Reshaping a minibinder against a bacterial purine nucleoside phosphorylase

This site on purine nucleoside phosphorylase posed a mixed chemical problem. Exposed strand edges offered backbone hydrogen bonds, while the surface around them set tryptophans and aliphatic side chains beside positively charged arginines.

Target sequence: MTTRGGEAGAGVAPLHDVDAVPGFDAIGAVAFTTTRQRGSFAWQSPDPAIDVFARWSTLAEGLDAHARRLATAHQVHGDTVLVHQPGWDGWLRARGADGHVALAPGTAMAVTVADCVPVFIAHPAGATAIVHSGWRGTVANVTGRAIERLVAAGFAARDLSLHCGPAICGSCYEVSPDVYRALTGRTVPRPTPVDLRAIIVDHASAAGVSRVSTSPWCTRCHNDRFYSHRCGDAGRQLGVIVWGGGASRSG

Starting binder, 69 residues: MLKIKITREGGKLLVQVLNENGVIEQFVLKKLTPEASKLADELNERKDEMTEEEIDEFIRKFVPGYEVV

The predicted pose of the binder on its target:
């Protein structure tokens, strides 16, 4: 593998082969989605479990400059969000949850995705969140749950930045009429394409988030770069967020 | 009823909570303190099944917890 060289700084391992969240570095967050080139992070995949564990371990070690903690969960396509406390060093895979909030620096958080939307949220005072939002999580507004918890802690919605990462696009994501009605409130006679990221953006805007963006990547259209459940992949990429601190201010 | 499985490797401690369907929660301690090492030995000698409350009590000694919202 050939590394395209810029001068990489000390203290953070170069994160090649990732889709970096635009603009989050300027506010102080490190946020990205991995690609196929980093391999699958799915625990239920054809890859040997020791290889998946090694990938997770390597990722966690690469974040050590920013966080002593990595929080993840067994994802259940629901609306449960966890707010993580400091006071431990390591890696957690918690019971059933689809969202994560850190109200202070020092906790990295990750979700596995293939078509479902990784939603990244950061506040310039050092709070971060990430959610896994498929159609069920979008109907239940798991993104809104994470936003509400940040607001309740004093991180005003108008100061939040939110990014919807690589996911299945509206042209590729055909759903049944029942799913379409659950997502949109509208009735259709046949399977119809729907844009999950557009719905999530509407939810975020309604919650008062002023800085919202969406990745141009579709996991199905660019299945050469990203795993896609709709394409039949068992593999999953990882959405990751961690507060990187004031390093961006010295730039 | 739940079980705890504890594995040591390379100065790290892997703690897994299991039910009949497999691992439902796990965490890895990146640095093994004397307190964590002693707790791991205690838990490994206790091979019986545990309630959710007993599991949560032990887990709090490694990970102080999270709020569910």
């Amino acid at each position: 593998m050939t590394t395209r060289g810029g001068e990489a700084g000390a203290g953070v391992a170069p994160l090649h082969d990732v889709d970096a969240v635009p603009g989050f570095d300027a506010i102080g967050a490190v946020a990205f989605t991995t690609t196929r080139q980093r391999g699958s992070f799915a625990w239920q995949s054809p890859d040997p479990a020791i290889d998946v564990f090694a990938r997770w371990s390597t990722l966690a070690e690469g974040l050590d400059a920013h966080a002593r903690r990595l929080a993840t969960a067994h994802q259940v396509h629901g609306d449960t969000v966890l707010v993580h406390q400091p006071g431990w060093d390591g890696w957690l895979r918690a019971r059933g949850a689809d969202g994560h909030v850190a109200l202070a620096p020092g906790t990295a958080m990750a979700v596995t995705v293939a078509d479902c939307v990784p939603v990244f949220i950061a506040h310039p005072a050092g709070a971060t969140a990430i959610v896994h939002s498929g159609w069920r999580g979008t109907v239940a507004n798991v993104t809104g749950r994470a936003i509400e918890r940040l607001v309740a802690a004093g991180f005003a919605a108008r100061d939040l930045s939110l990014h919807c990462g690589p996911a299945i696009c509206g042209s590729c994501y055909e759903v049944s009429p029942d799913v379409y009605r659950a997502l949109t409130g509208r009735t259709v006679p046949r399977p119809t394409p729907v844009d999950l990221r557009a719905i999530i953006v509407d939810h975020a805007s309604a919650a008062g988030v002023s800085r919202v963006s969406t990745s141009p990547w579709c996991t199905r259209c660019h299945n050469d770069r990203f795993y896609s459940h709709r394409c039949g992949d068992a593999g999953r990429q990882l959405g990751v967020i961690v507060w990187g601190g004031g390093a961006s201010r010295s730039g | 009823m739940l079980k705890i499985k504890i594995t040591r490797e390379g100065g790290k401690l892997l703690v897994q909570v299991l039910n009949e369907n497999g691992v439902i929660e796990q965490f890895v301690l990146k640095k093994l303190t004397p307190e964590a090492s002693k707790l791991a030995d205690e838990l490994n000698e206790r091979k019986d099944e545990m309630t959710e409350e007993e599991i949560d009590e032990f887990i709090r000694k490694f990970v102080p917890g999270y709020e569910v919202v």

The binder's third strand began paired with the target backbone at W91 and R93, and its fourth strand at target V81 and V83. Every change was made to the binder, on the best design so far, called the baseline. All structures and binding effects were computed rather than measured.

1. Q26→M replaced a third-strand glutamine that lay against target R93 and shared a backbone hydrogen bond with it. The design was predicted to perform better than the starting binder and became the baseline. Methionine kept those contacts and also reached target W43 and W91, while binder V23 gained a backbone hydrogen bond to R93. A flexible, nonpolar side chain probably suited the two indole rings better than an amide did.

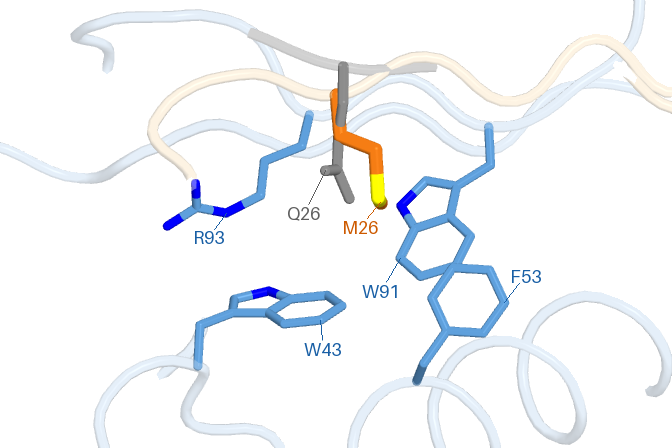
Q26→M is shown with the old side chain in gray, the new one in orange, and target W43, F53, W91 and R93 in blue. These views use one predicted model apiece and draw its polar contacts as dashes; some don't hold up in repeat predictions, and the text doesn't count them.

2. M26→E put a carboxylate where methionine had touched target W43, W91 and R93. Taken on its own, the change appeared to disfavor modelled binding. Glutamate kept the backbone pairing and formed a salt bridge with R93, but both tryptophan contacts went, as did the hydrogen bond from binder V23. The charge pair apparently did not repay the lost nonpolar packing.

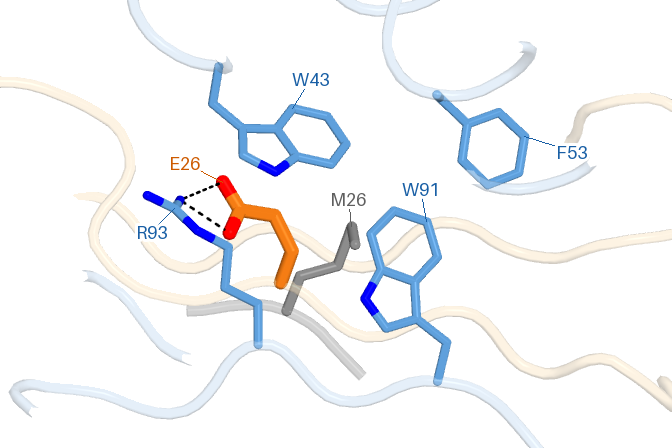
M26→E is shown with target W43, F53, W91 and R93.

3. F27→Y added a hydroxyl to a third-strand ring that rested against target W88, W91 and L92. Predicted binding held steady, and the baseline kept phenylalanine. Tyrosine hydrogen-bonded to the backbone of target D89 but left W91, and binder V28 lost touch with target F53. The gain and losses may have cancelled.

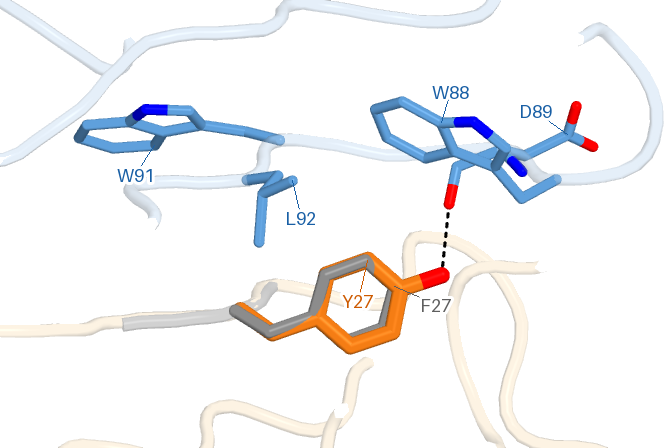
F27→Y is shown among target W88, D89, W91 and L92.

4. E67→D shortened a fourth-strand glutamate that paired with and packed against target V83 while forming a salt bridge to target R149. The swap was expected to leave a weaker binder. Aspartate only grazed target V81, L82 and V83, with neither the backbone bond nor the salt bridge. Since the charge was unchanged, reach or aspartate's poorer fit in strands was the likelier cause.

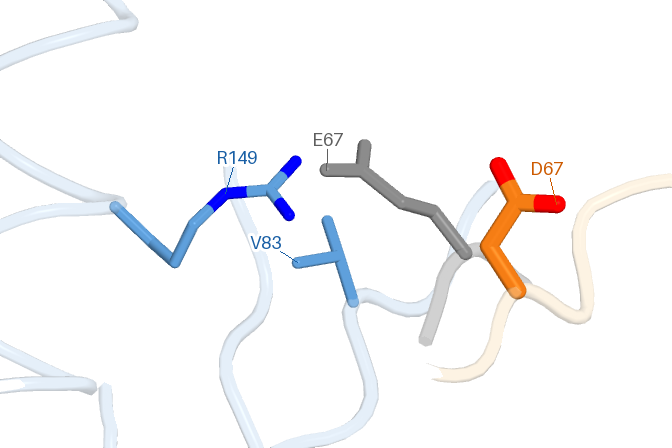
E67→D is shown beside target V83 and R149.

5. V17→D put an acid in the second strand, replacing a valine that scarcely reached target R95. This design performed far worse than the baseline in the prediction. It could not be placed reliably on the target, so no contacts explained the result. One possibility was that valine supported the binder's own fold and a charge disturbed it.

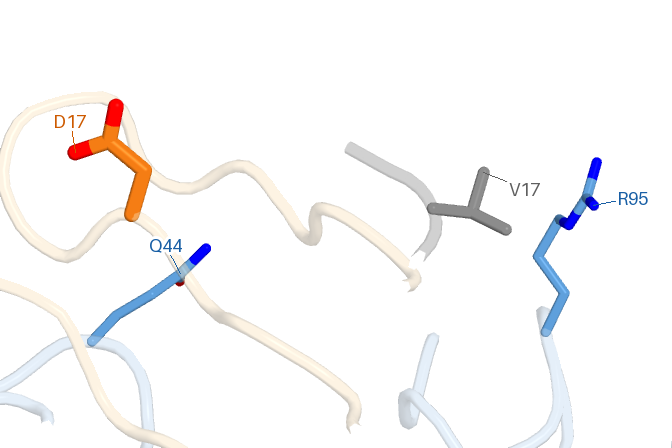
The V17→D variant is laid onto the earlier design's pose, with target Q44 and R95.

6. E67→A removed the carboxylate that met target R149, along with most of the side chain lying on target V83. On its own, this strongly disfavored computed binding. Alanine merely brushed target L82, and the backbone pairing with V83 was gone. Farther away, binder L14 left target F53, and binder V23 and M26 each lost a contact with target R93. Together with the aspartate result, this suggested that glutamate helped seat the whole binder.

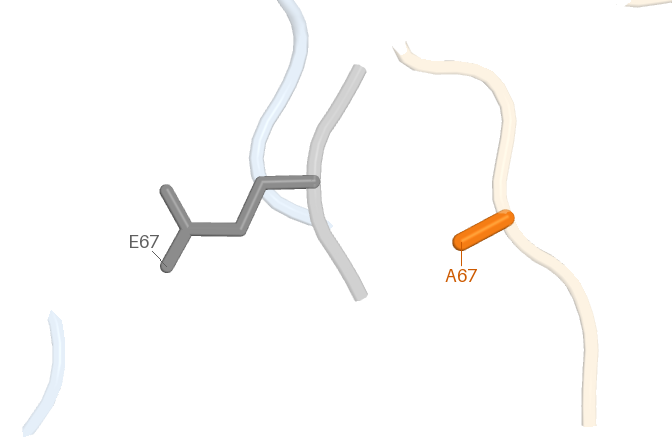
E67→A is shown with the old binder laid onto the new pose and no target residue near enough to draw.

7. L2→K introduced a positive charge at a loop position with only glancing contact to target R95. Modelled binding stayed about level, and the change was not kept. Lysine sat near the like-charged arginine, but its flexibility and the surrounding water may have softened any repulsion.

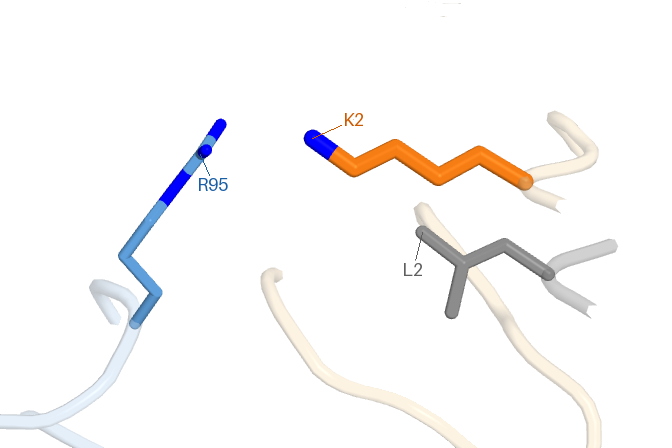
L2→K is shown near target R95.

8. Y66→N exchanged a loop aromatic, spread across target L82, H84, L92 and A94, for a small amide. The result was predicted to be about as good a binder, and tyrosine stayed. Asparagine still packed against L82 and made a hydrogen bond to H84, which perhaps compensated for the smaller contact surface.

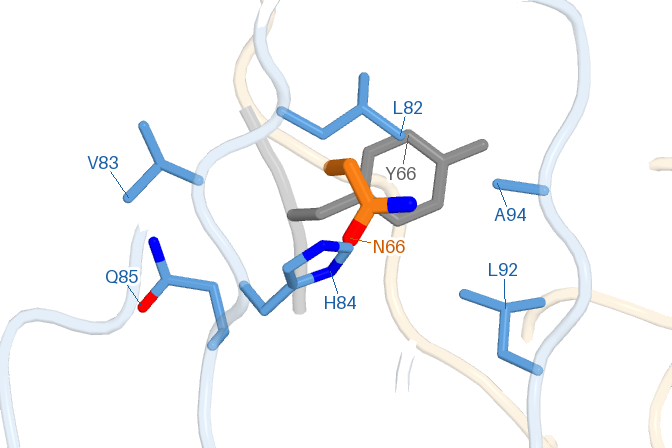
Y66→N is shown with target L82, H84, L92, A94 and their neighbors.

9. M26→S cut back the side chain that spanned target W43, W91 and R93. The design was predicted to perform worse than the baseline. Serine retained only the backbone bond to R93. Binder V23 lost its hydrogen bond, and binder L14 and V28 came away from target F53. Strand pairing alone seemed unable to replace methionine's nonpolar reach.

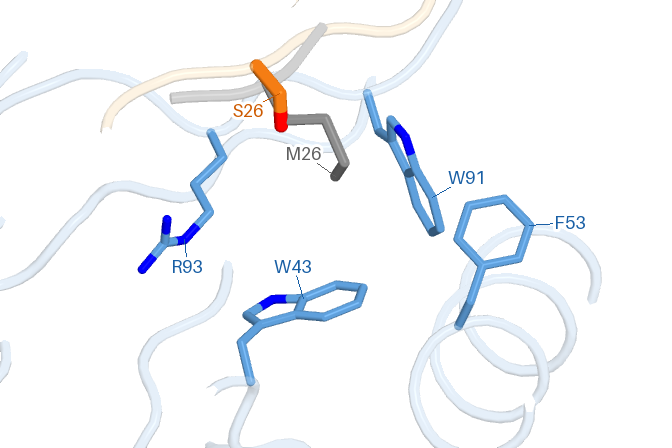
M26→S is shown beside target W43, F53, W91 and R93.

10. F62→M replaced a second-helix ring that only skimmed target W88. By itself, the change appeared neutral for predicted binding and was set aside. Methionine found no lasting target contact. Elsewhere, binder N21 gained a backbone hydrogen bond to target Q44 and binder D56 settled against target R95, while binder E25 lost its salt bridge to R95 and binder V28 left target F53. These shifts may have balanced out.

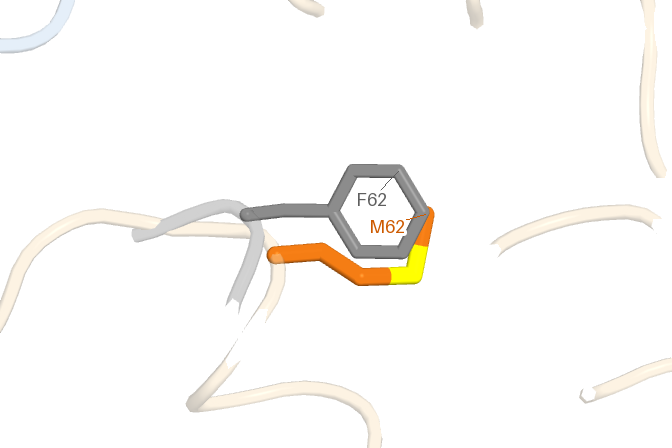
F62→M is shown with no target residue close enough to draw.

11. V69→E made the last side chain acidic, where valine had paired with the backbone of target V81 and lain against V81 and V83. Computed binding deteriorated relative to the baseline. The backbone bond survived, but the packing disappeared, as did that of binder E67 on V83. The two target valines probably favored a nonpolar neighbor, despite the arginines nearby.

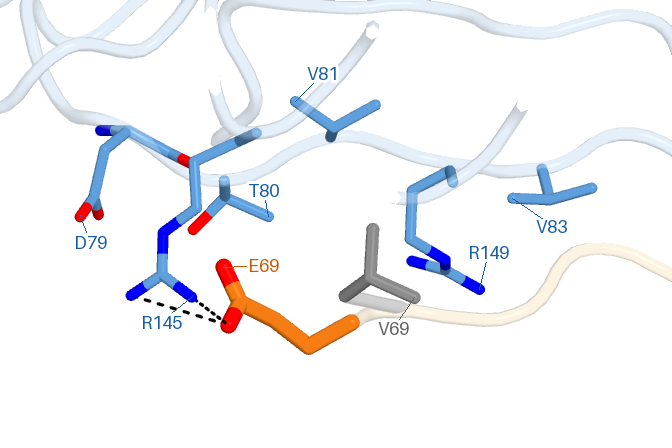
V69→E is shown with target D79, T80, V81, V83, R145 and R149.

12. M26→D placed a short acid where methionine had met target W43, W91 and R93. The swap was expected to leave a far weaker binder. Aspartate still touched R93 but lost both tryptophans and, unlike glutamate or serine, the backbone pairing. Binder V23 lost its hydrogen bond and binder L14 and V28 left target F53, although binder V68 reached target R95. Losing strand pairing on top of packing plausibly explained the larger drop.

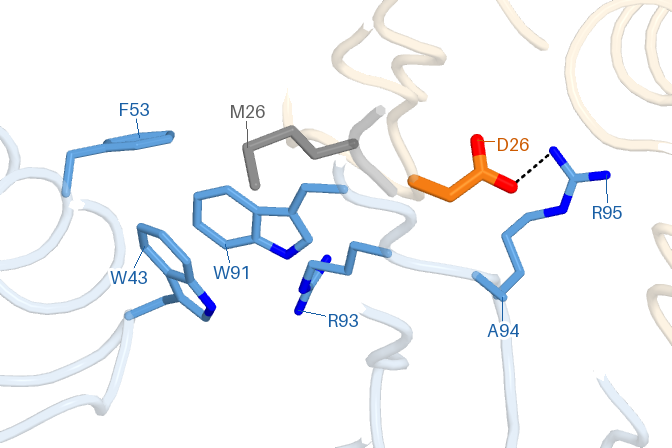
M26→D is shown among target W43, F53, W91, R93, A94 and R95.

13. D56→L removed a second-helix salt bridge partner of target R95. In the model, the design performed on par with the baseline, which kept aspartate. Leucine lay against R95 instead. Arginine offers a hydrocarbon stem as well as a charged tip, so either kind of contact may have served.

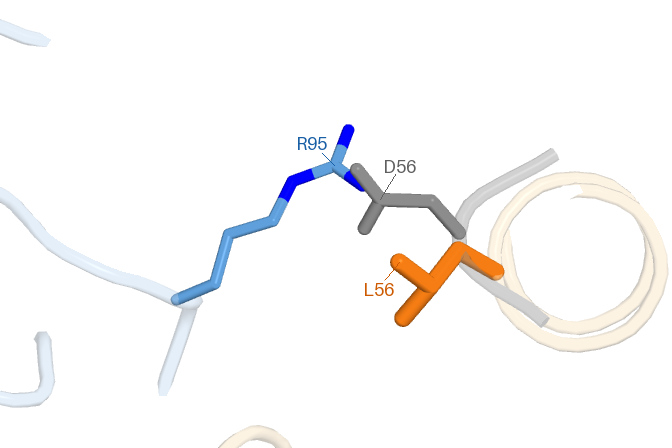
D56→L is shown next to target R95.

14. V28→F enlarged a third-strand valine that touched target F53 and W91 and paired with the backbone of W91. Taken alone, the change appeared to disfavor predicted binding. Phenylalanine kept both interactions with W91 but lost F53, suggesting that the compact, branched valine fitted this spot better.

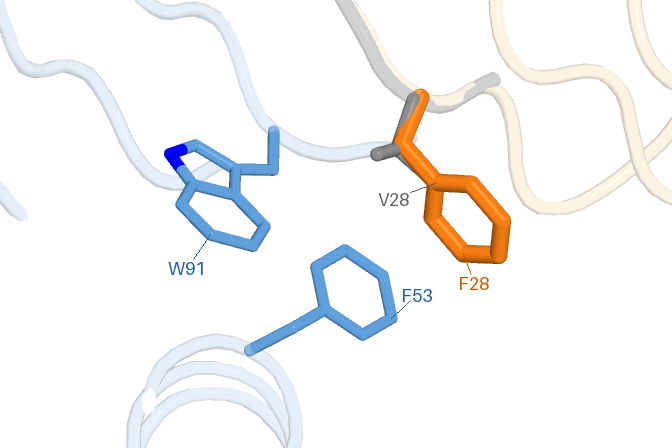
V28→F is shown with target F53 and W91.

15. G65→Y added a large side chain to a loop glycine whose backbone hydrogen-bonded to that of target Q85. Computed binding held steady, and glycine was retained. Tyrosine leaned on Q85 but gave up the hydrogen bond, apparently an even trade.

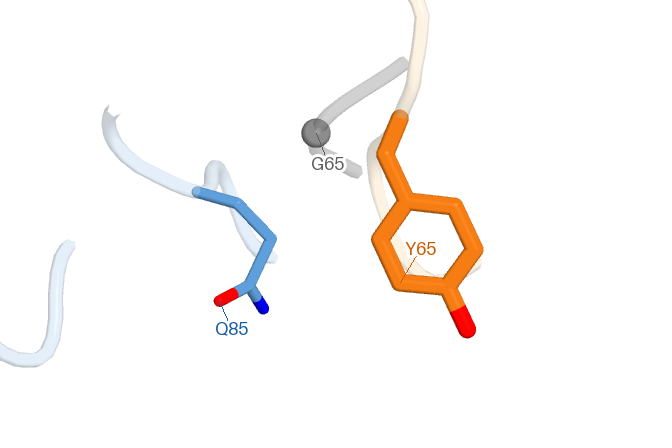
G65→Y is shown beside target Q85.

16. V23→F put an aromatic ring in the loop before the third strand, where valine had made a backbone hydrogen bond to target R93. The swap was predicted to give a far stronger binder, and this design became the baseline. Phenylalanine packed against target Q44 and H74. Binder E25 gained a hydrogen bond to H74 and ceded its packing on target A94 and R95 to binder M26, while binder L14 left target F53. The strand appeared to have slipped by one residue, with binder F27 and L29 taking the former places of M26 and V28. The gain could have come from the new ring contacts, the new register or both.

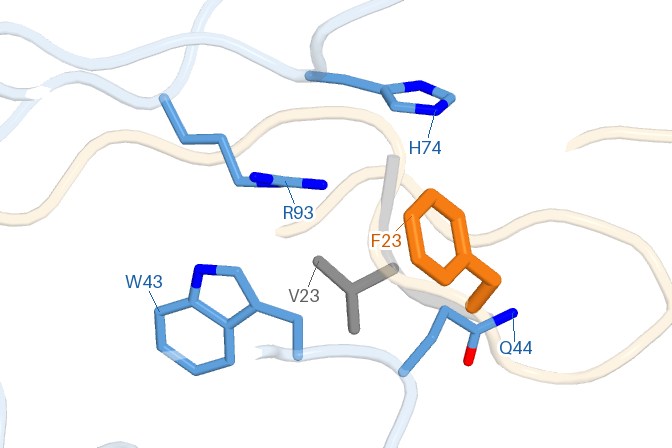
V23→F is shown with target W43, Q44, H74 and R93.

17. I24→V trimmed the loop residue that now made the backbone hydrogen bond to target R93. The design was predicted to perform on par with the baseline and was not carried forward. Valine kept that bond, as might be expected of a main-chain interaction, and binder E25 lost its hydrogen bond to target H74 at little apparent cost.

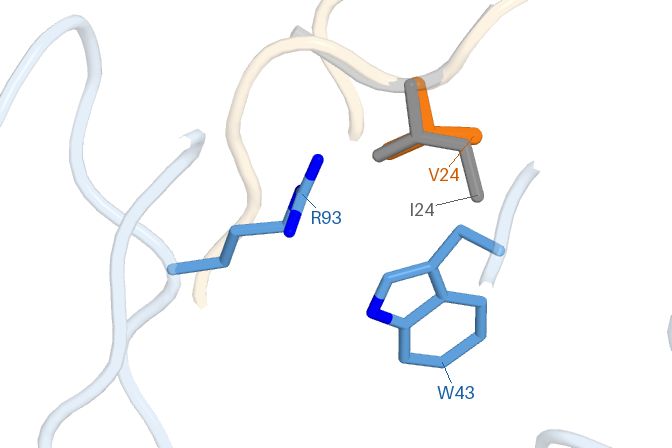
I24→V is shown near target W43 and R93.

The best design overall was design 16, carrying Q26→M and V23→F. It was predicted to bind far better than the starting binder, with a confidently modelled interface.

Final sequence: MLKIKITREGGKLLVQVLNENGFIEMFVLKKLTPEASKLADELNERKDEMTEEEIDEFIRKFVPGYEVV

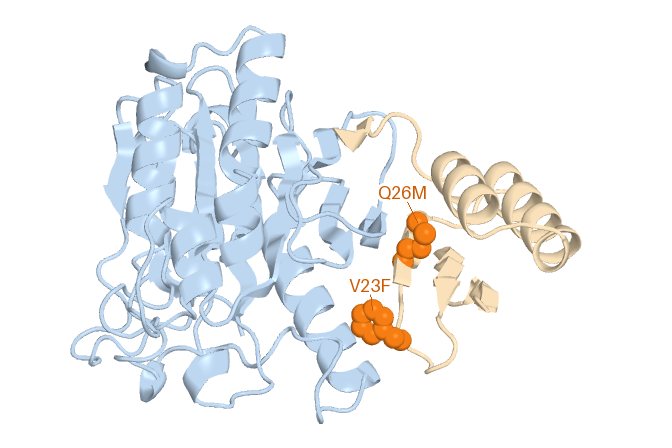
The final complex is shown with the target in pale blue, the binder in pale orange, and the side chains from Q26→M and V23→F as orange spheres.

The predictions favored a binder that paired with both target strand edges and covered the adjoining surface with nonpolar side chains. Along one edge, they favored an aromatic ring at binder position 23, against target Q44 and H74, and methionine at 26. In the final register, binder M26 lay on target A94 and R95, binder F27 covered target W43, W91 and R93, and binder L29 met target F53 and W91. Along the other edge, they favored glutamate at binder position 67, long enough to reach target R149, and valine at 69 against target V81 and V83. Binder positions 2, 24, 27, 56, 62, 65 and 66 each tolerated the one alternative tried.

The predictions argued against acids or serine at binder position 26, a shorter side chain at 67, an acid at 17 or 69, and a bulky ring at 28, although all of these were tested before the register moved. Above all, they disfavored adding negative charge near the target's arginines when it cost nonpolar packing or backbone pairing.